# Fitting a nanobody to DNA ligase

The nanobody covers a surface of DNA ligase where helices, a strand and loops meet, mixing acidic side chains with aromatic rings.

Target sequence: MTVTIVSVSMKTESGDDYLFTYDRVEGPEEFVELVEKDLGDELAYVYSFDLNVLYSRIEQYEFEDALRNRIAEMEDGE

Starting nanobody: QVQLVESGGGVVQPGRSLRLSCAASGFTRRASIMGWYRQAPGKQRELVASIRTRRGRTNYADSVKGRFTISRDNSKNTMYLQMNSLKPEDTAVYYCAKRVRYLDEEPITYWGQGTQVTVSS

Here is the predicted structure of the unmutated complex.
């Protein structure tokens, strides 16, 4: 096992779909930073995502939880 | 309870301006999309303009581009539609709408009661 690969597909309320693949991902925190760099504020409108994590000793649910928490943090308190 | 309350409609002459307001309350949301729709007699309700509550990205119907401006104030609970250079074709009931979609849920759209805009000489 040489490198962790994370693929994520995301659907947003604006109707755009996003698919990213990252290699050499060291963990969930870095994964979320990479996604946010690519999507910016669009991340706050994601209503659905799917992940595929390969070659990691970190469980997939940890990557999912990190992304879910970041999306929740971007919510306005209306 | 959630509420959307429109105001600012009226009767004006062609070429004049109106500013519609929509006050939203009772929402506990994530980021949402707010918008103005209009419906003229005998026609289907159509989108006029929309704005995202978090970062302000806007979209406009082609028929109003350059004349109408959608915006939000610092409270982030009130949306506006500035309507300049009004034409008789803009005559309609204008509705405020707010669309929210939580992670892994279907979208919900909330509507106001509507405010009449009449452009006539």
């Amino acid at each position: 096992m040489t490198v962790t690969i994370v693929s994520v597909s995301m659907k947003t309320e604006s109707g755009d779909d996003y698919l990213f693949t990252y290699d050499r991902v060291e963990g969930p925190e870095e994964f979320v930073e990479l996604v946010e760099k690519d999507l910016g504020d669009e991340l706050a409108y994601v209503y659905s995502f799917d992940l595929n994590v390969l070659y990691s000793r970190i469980e997939q649910y940890e990557f999912e939880d990190a992304l879910r928490n970041r999306i929740a943090e971007m919510e306005d308190g209306e | 309870q959630v509420q959307l309350v429109e105001s600012g409609g009226g009767v004006v002459q062609p070429g004049r301006s109106l500013r519609l307001s929509c006050a939203a309350s009772g929402f506990t949301r994530r980021a949402s999309i707010m918008g103005w729709y209009r419906q003229a007699p005998g026609k289907q309700r159509e989108l006029v303009a929309s704005i995202r509550t978090r970062r302000g990205r806007t979209n406009y119907a082609d028929s109003v581009k350059g004349r109408f401006t959608i915006s939000r104030d610092n409270s982030k609970n009130t949306m506006y539609l500035q309507m300049n250079s009004l034409k008789p074709e803009d005559t309609a009931v204008y509705y405020c709408a707010k669309r929210v979609r939580y992670l892994d849920e279907e979208p919900i759209t909330y509507w106001g009661q509507g405010t009449q805009v009449t452009v006539s000489s």

Numbering runs sequentially along each chain, not by an antibody scheme. All structures and binding outcomes here are computed, not measured. Each candidate edits the parent, the best binder so far, and is compared with it.

## L103Y and D104V

True or false: L103Y with D104V strengthens binding.

Prediction: False; modelled binding gets weaker. In the parent's CDR3, L103 rests against target Y47, F49 and R68, while D104 shares a backbone hydrogen bond with target Y47. The candidate cannot be placed reliably, and neither edit can be blamed alone.

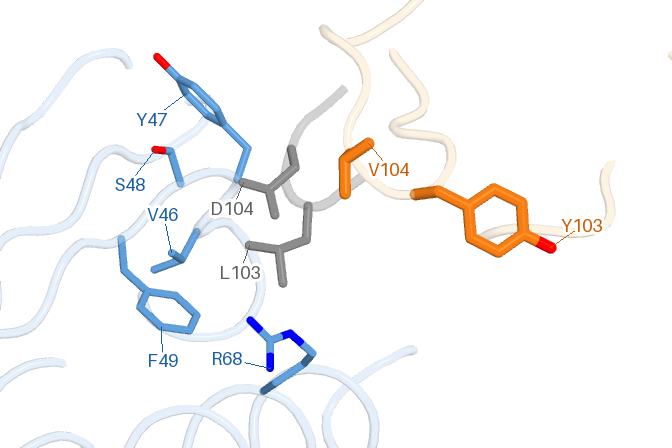
L103Y and D104V overlaid on the parent's pose near target Y47, F49 and R68, with old side chains gray, new ones orange and target residues blue. In every panel, a dashed line is a polar contact in that particular model; only those that persist from model to model count as bonds in the text.

## R54G and R99L

Should I worry that R54G with R99L might wreck binding?

Prediction: Yes, binding is predicted to worsen. R54 in CDR2 touches target A44 and Y45 and hydrogen-bonds to the M74 backbone; R99 in CDR3 forms a salt bridge with target E13. Losing either arginine could matter, but the candidate's pose is uncertain.

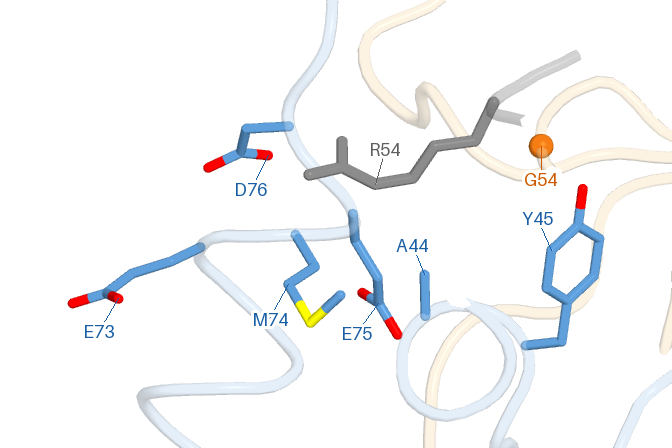
R54G near target A44, Y45 and M74.

## R52W

If you tried R52W, what would you anticipate?

Prediction: Essentially no change in computed binding. In CDR2, arginine hydrogen-bonds to target S14, pairs with E42 and leans on Y45. Tryptophan instead lies against target E13, S14 and Y45, so broader packing may offset the lost polar bonds. The parent stays.

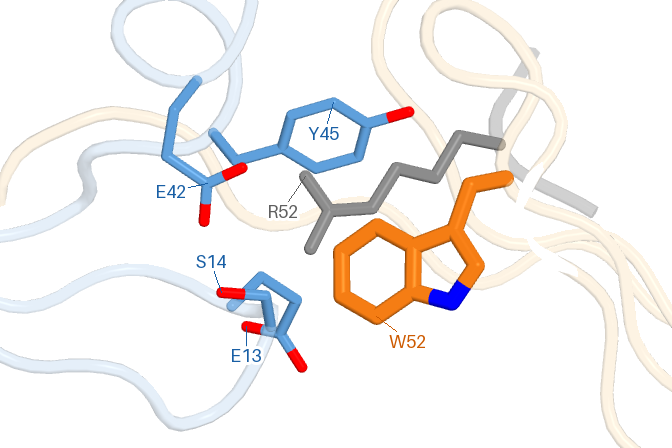
R52W among target E13, S14, E42 and Y45.

## A31H and R54H

Should A31H with R54H be considered a downgrade?

Prediction: No, essentially a lateral move. In CDR1, H31 keeps alanine's contacts with target A44 and Y45 and adds a hydrogen bond to the M74 backbone. Binder position 54 loses its bond to that backbone but still touches target Y45. The edits may compensate for each other; neither is kept.

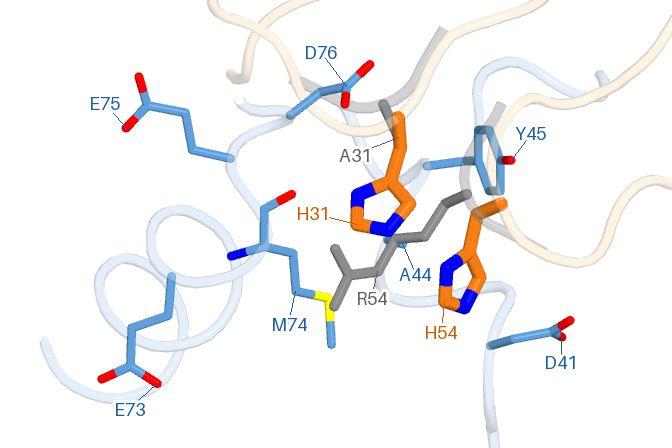
A31H and R54H near target D41, A44, Y45 and M74.

## A31I

Does the A31I candidate hold the target more tightly?

Prediction: Seemingly not; its modelled grip loosens. Alanine fits against target A44 and Y45. Isoleucine branches close to the backbone and may fit awkwardly there, though no dependable pose confirms this.

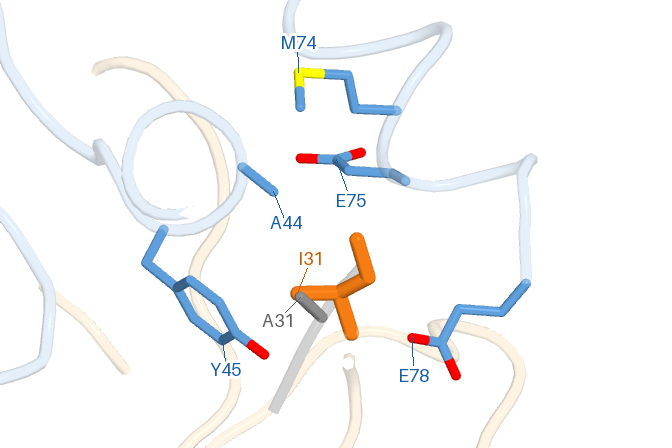
A31I near target A44, Y45, M74 and E75.

## R57K

Claim: R57K binds better than the parent. Agree or disagree?

Prediction: Agree, it is expected to bind better. This CDR2 position gives up its salt bridge with target E42, and lysine finds no lasting partner, so local contacts do not explain the gain. Shifts elsewhere may: binder R29 and T53 gain hydrogen bonds to target D76, although binder R54 loses its bond to target M74. R57K is carried forward.

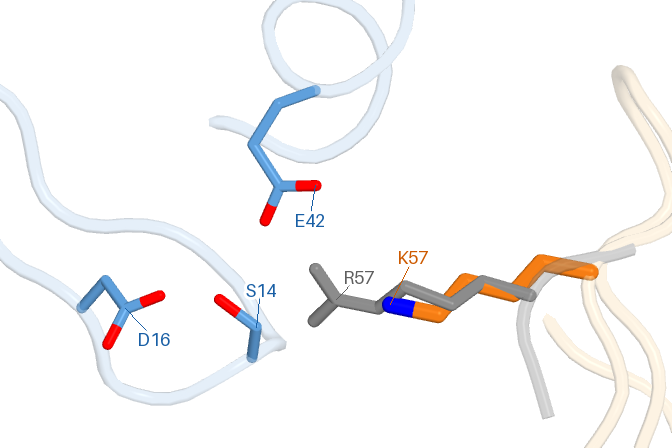
R57K near target S14, D16 and E42.

## R54Y and L103H

True or false: R54Y with L103H strengthens binding.

Prediction: False; computed binding gets far weaker. The parent's R54 now forms a salt bridge with target D41, and its L103 sits against target V46, Y47, F49, R68 and I71. The edits remove a charge and bring a polar ring to a largely hydrophobic patch. Either could hurt, and no trustworthy pose emerges.

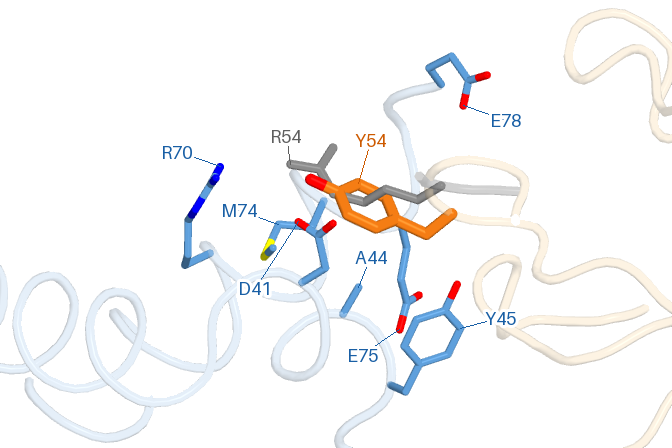
R54Y near target D41, Y45, R70 and M74.

## A31P

Should I worry that A31P might wreck binding?

Prediction: No, it is predicted to enhance it. Proline keeps alanine's contacts with target A44 and Y45 and also reaches M74 and E75. Its compact ring may fill the space while steadying CDR1. A31P joins R57K in the parent.

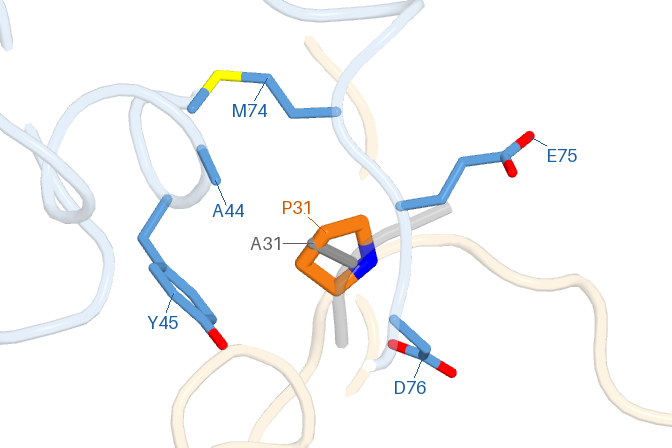
A31P among target A44, Y45, M74 and E75.

## R29Y and R52W

What would you anticipate from R29Y with R52W?

Prediction: A decline in modelled binding. In CDR1, Y29 still touches target E75 but loses the salt bridge to it. Binder W52 trades the bridge to target E42 for packing against E13 and S14. R52W alone is neutral in an earlier parent, which casts suspicion on R29Y without isolating it.

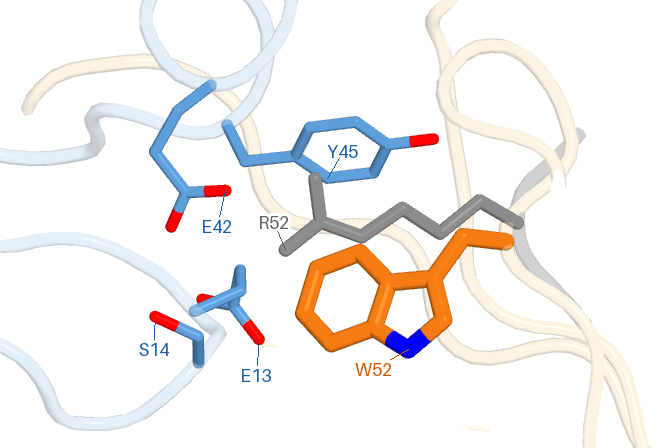
R52W beside target E13, S14, E42 and Y45.

## R101F and D104L

Is R101F with D104L a downgrade from the parent?

Prediction: Yes, a downgrade. In CDR3, F101 keeps contact with target E13 and Y47 and adds Y45, but cannot form arginine's salt bridge with E13. Binder L104 preserves the backbone hydrogen bond to target Y47. The lost bridge is a plausible cause, though both edits may contribute.

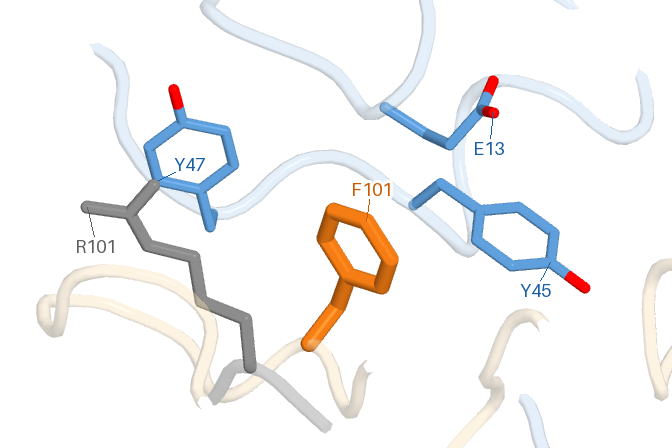
R101F near target E13, Y45 and Y47.

## P31R and R101L

Does the candidate with P31R and R101L hold on more tightly?

Prediction: Seemingly not; its computed grip loosens greatly. R31 hydrogen-bonds to the backbone of target A44 and V46 but gives up proline's packing against A44, Y45 and M74. Binder L101 loses the salt bridge to target E13 and the contact with Y47. Both sites are disturbed, so the cost cannot be apportioned.

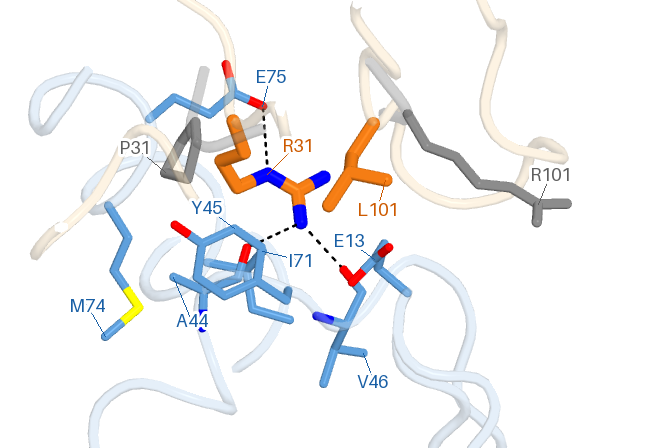
P31R and R101L near target E13, A44, Y45, V46 and E75.

## T53H

Claim: T53H makes a better binder. Agree or disagree?

Prediction: Disagree; it is expected to bind far worse. In CDR2, threonine nestles against target D76, hydrogen-bonds to it and shares a backbone bond with target G77. A bulkier ring probably cannot reproduce that close fit, although the candidate's placement is unresolved.

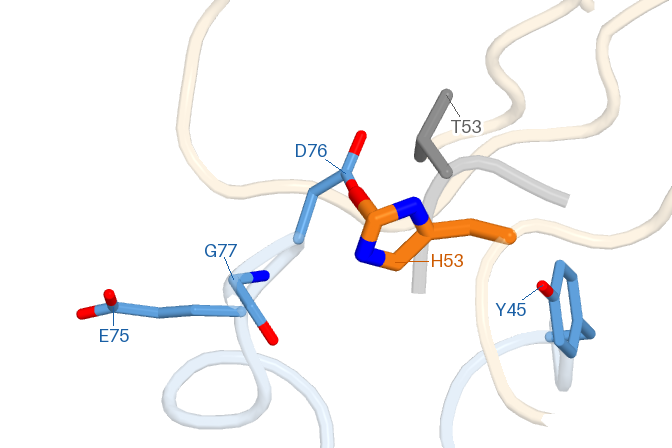
T53H near target Y45, D76 and G77.

## R101T

True or false: R101T strengthens binding.

Prediction: False; modelled binding gets much weaker. Threonine still touches target E13 and Y47, but the salt bridge to E13 is gone. Phenylalanine and leucine lose the same bridge, and this single edit supports the inference that position 101 needs a long, positive side chain.

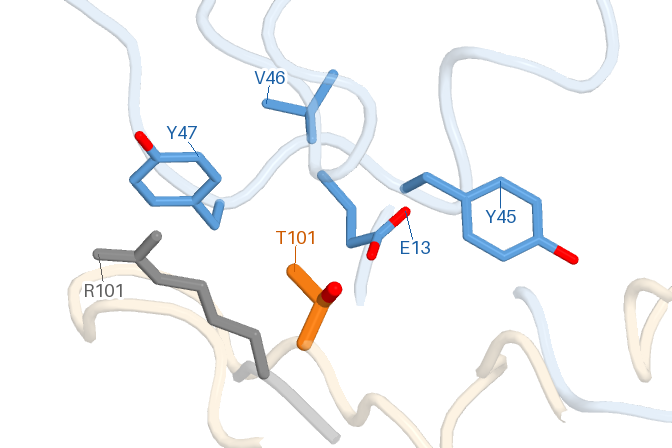
R101T near target E13, Y45 and Y47.

## R29I

Should I worry that R29I might wreck binding?

Prediction: Yes, binding is predicted to worsen sharply. Isoleucine retains the packing against target E75 and the backbone bond with D76, yet loses the salt bridge to E75. Tyrosine does likewise, suggesting that charge is what matters beside this acidic loop.

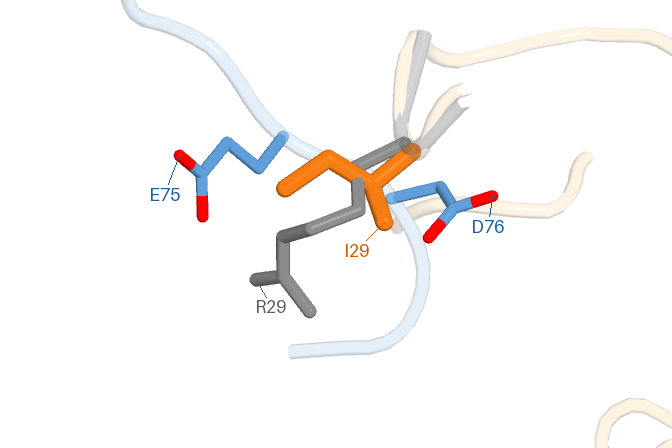
R29I beside target E75 and D76.

## R52I

If you tried R52I, what outcome would you expect?

Prediction: A steep decline in computed binding. Arginine pairs with target E42 and lies against Y45; with isoleucine, no reliable pose is found. Since tryptophan is tolerated, lost charge alone is an unlikely explanation. Isoleucine may lack the reach and flat surface that the other two share.

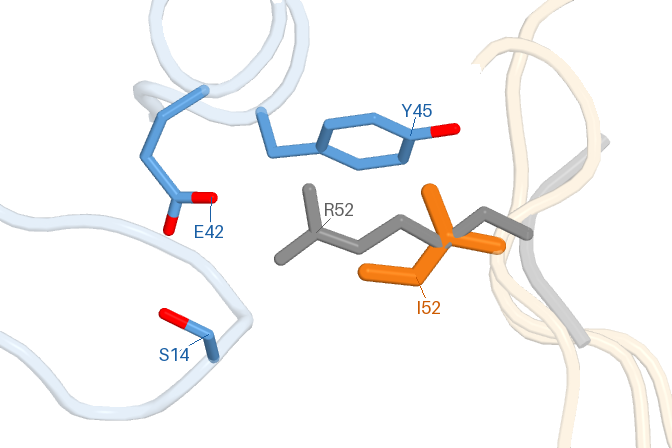
R52I overlaid on the parent's pose near target S14, E42 and Y45.

## R54Y

Should R54Y on its own be considered a downgrade?

Prediction: Yes, a downgrade. Tyrosine spreads across target D41, A44, Y45, M74 and E75, but forfeits arginine's salt bridge to D41 and hydrogen bond to the E75 backbone. Neighbouring binder residues T53 and R55 also lose backbone bonds to target G77. The added packing apparently cannot repay these losses.

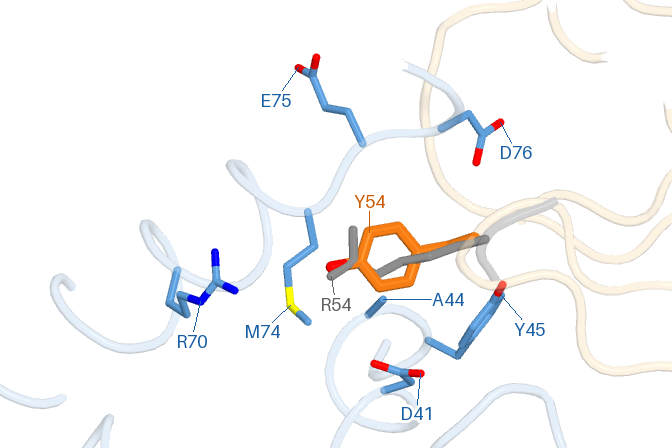
R54Y among target D41, A44, Y45, M74 and E75.

## R52W and R55G

Does the candidate with R52W and R55G hold on more tightly?

Prediction: Seemingly yes; its modelled grip tightens. W52 replaces the salt bridge to target E42 with packing against S14 and E42, still touching Y45. Also in CDR2, G55 only grazes target D41, giving up arginine's salt bridge there and its bonds to G77 and E78. Binder T53 gains a backbone hydrogen bond to target Y45. Glycine may let the loop settle around the tryptophan, but R55G is never tried alone, so credit goes to the pair. Both are kept.

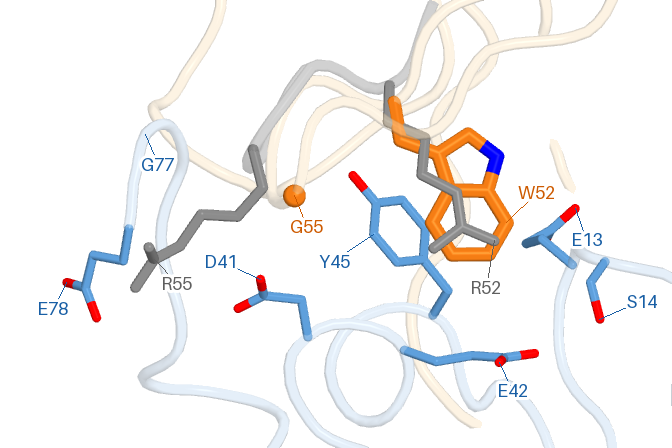
R52W and R55G near target S14, D41, E42, Y45 and G77.

## The resulting nanobody

The best design overall carries A31P, R52W, R55G and R57K, and is predicted to bind far better than the start, with a confidently modelled interface.

Final sequence: QVQLVESGGGVVQPGRSLRLSCAASGFTRRPSIMGWYRQAPGKQRELVASIWTRGGKTNYADSVKGRFTISRDNSKNTMYLQMNSLKPEDTAVYYCAKRVRYLDEEPITYWGQGTQVTVSS

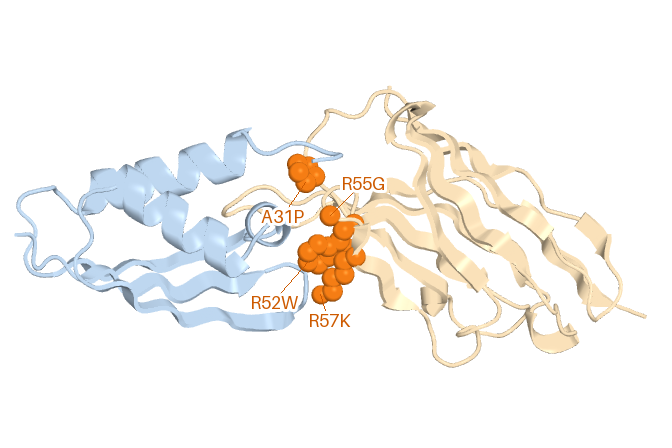
The whole final complex, with the target pale blue, the binder pale orange and side chains that differ from the start as orange spheres.

## What this target wants

The predictions favor positive charges placed against particular acids: binder R29 at target E75, binder R101 at target E13, and binder R54 at target D41. Binder R99 also pairs with target E13, though it is never edited alone. Not every salt bridge is needed, as the best design has none at positions 52, 55 or 57.

Around target Y45, they favor compact proline at binder position 31 and a long, flat-ended side chain at 52, best as tryptophan together with glycine at 55. Small, polar threonine at binder position 53 suits target D76 and G77. On the strand, binder L103 covers target Y47 and F49 while binder D104 bonds through its backbone, although evidence for these two comes only from paired edits.

The changes to avoid in the binder, by these predictions, are uncharged residues at 29 or 101, isoleucine at 31 or 52, histidine at 53 and tyrosine at 54.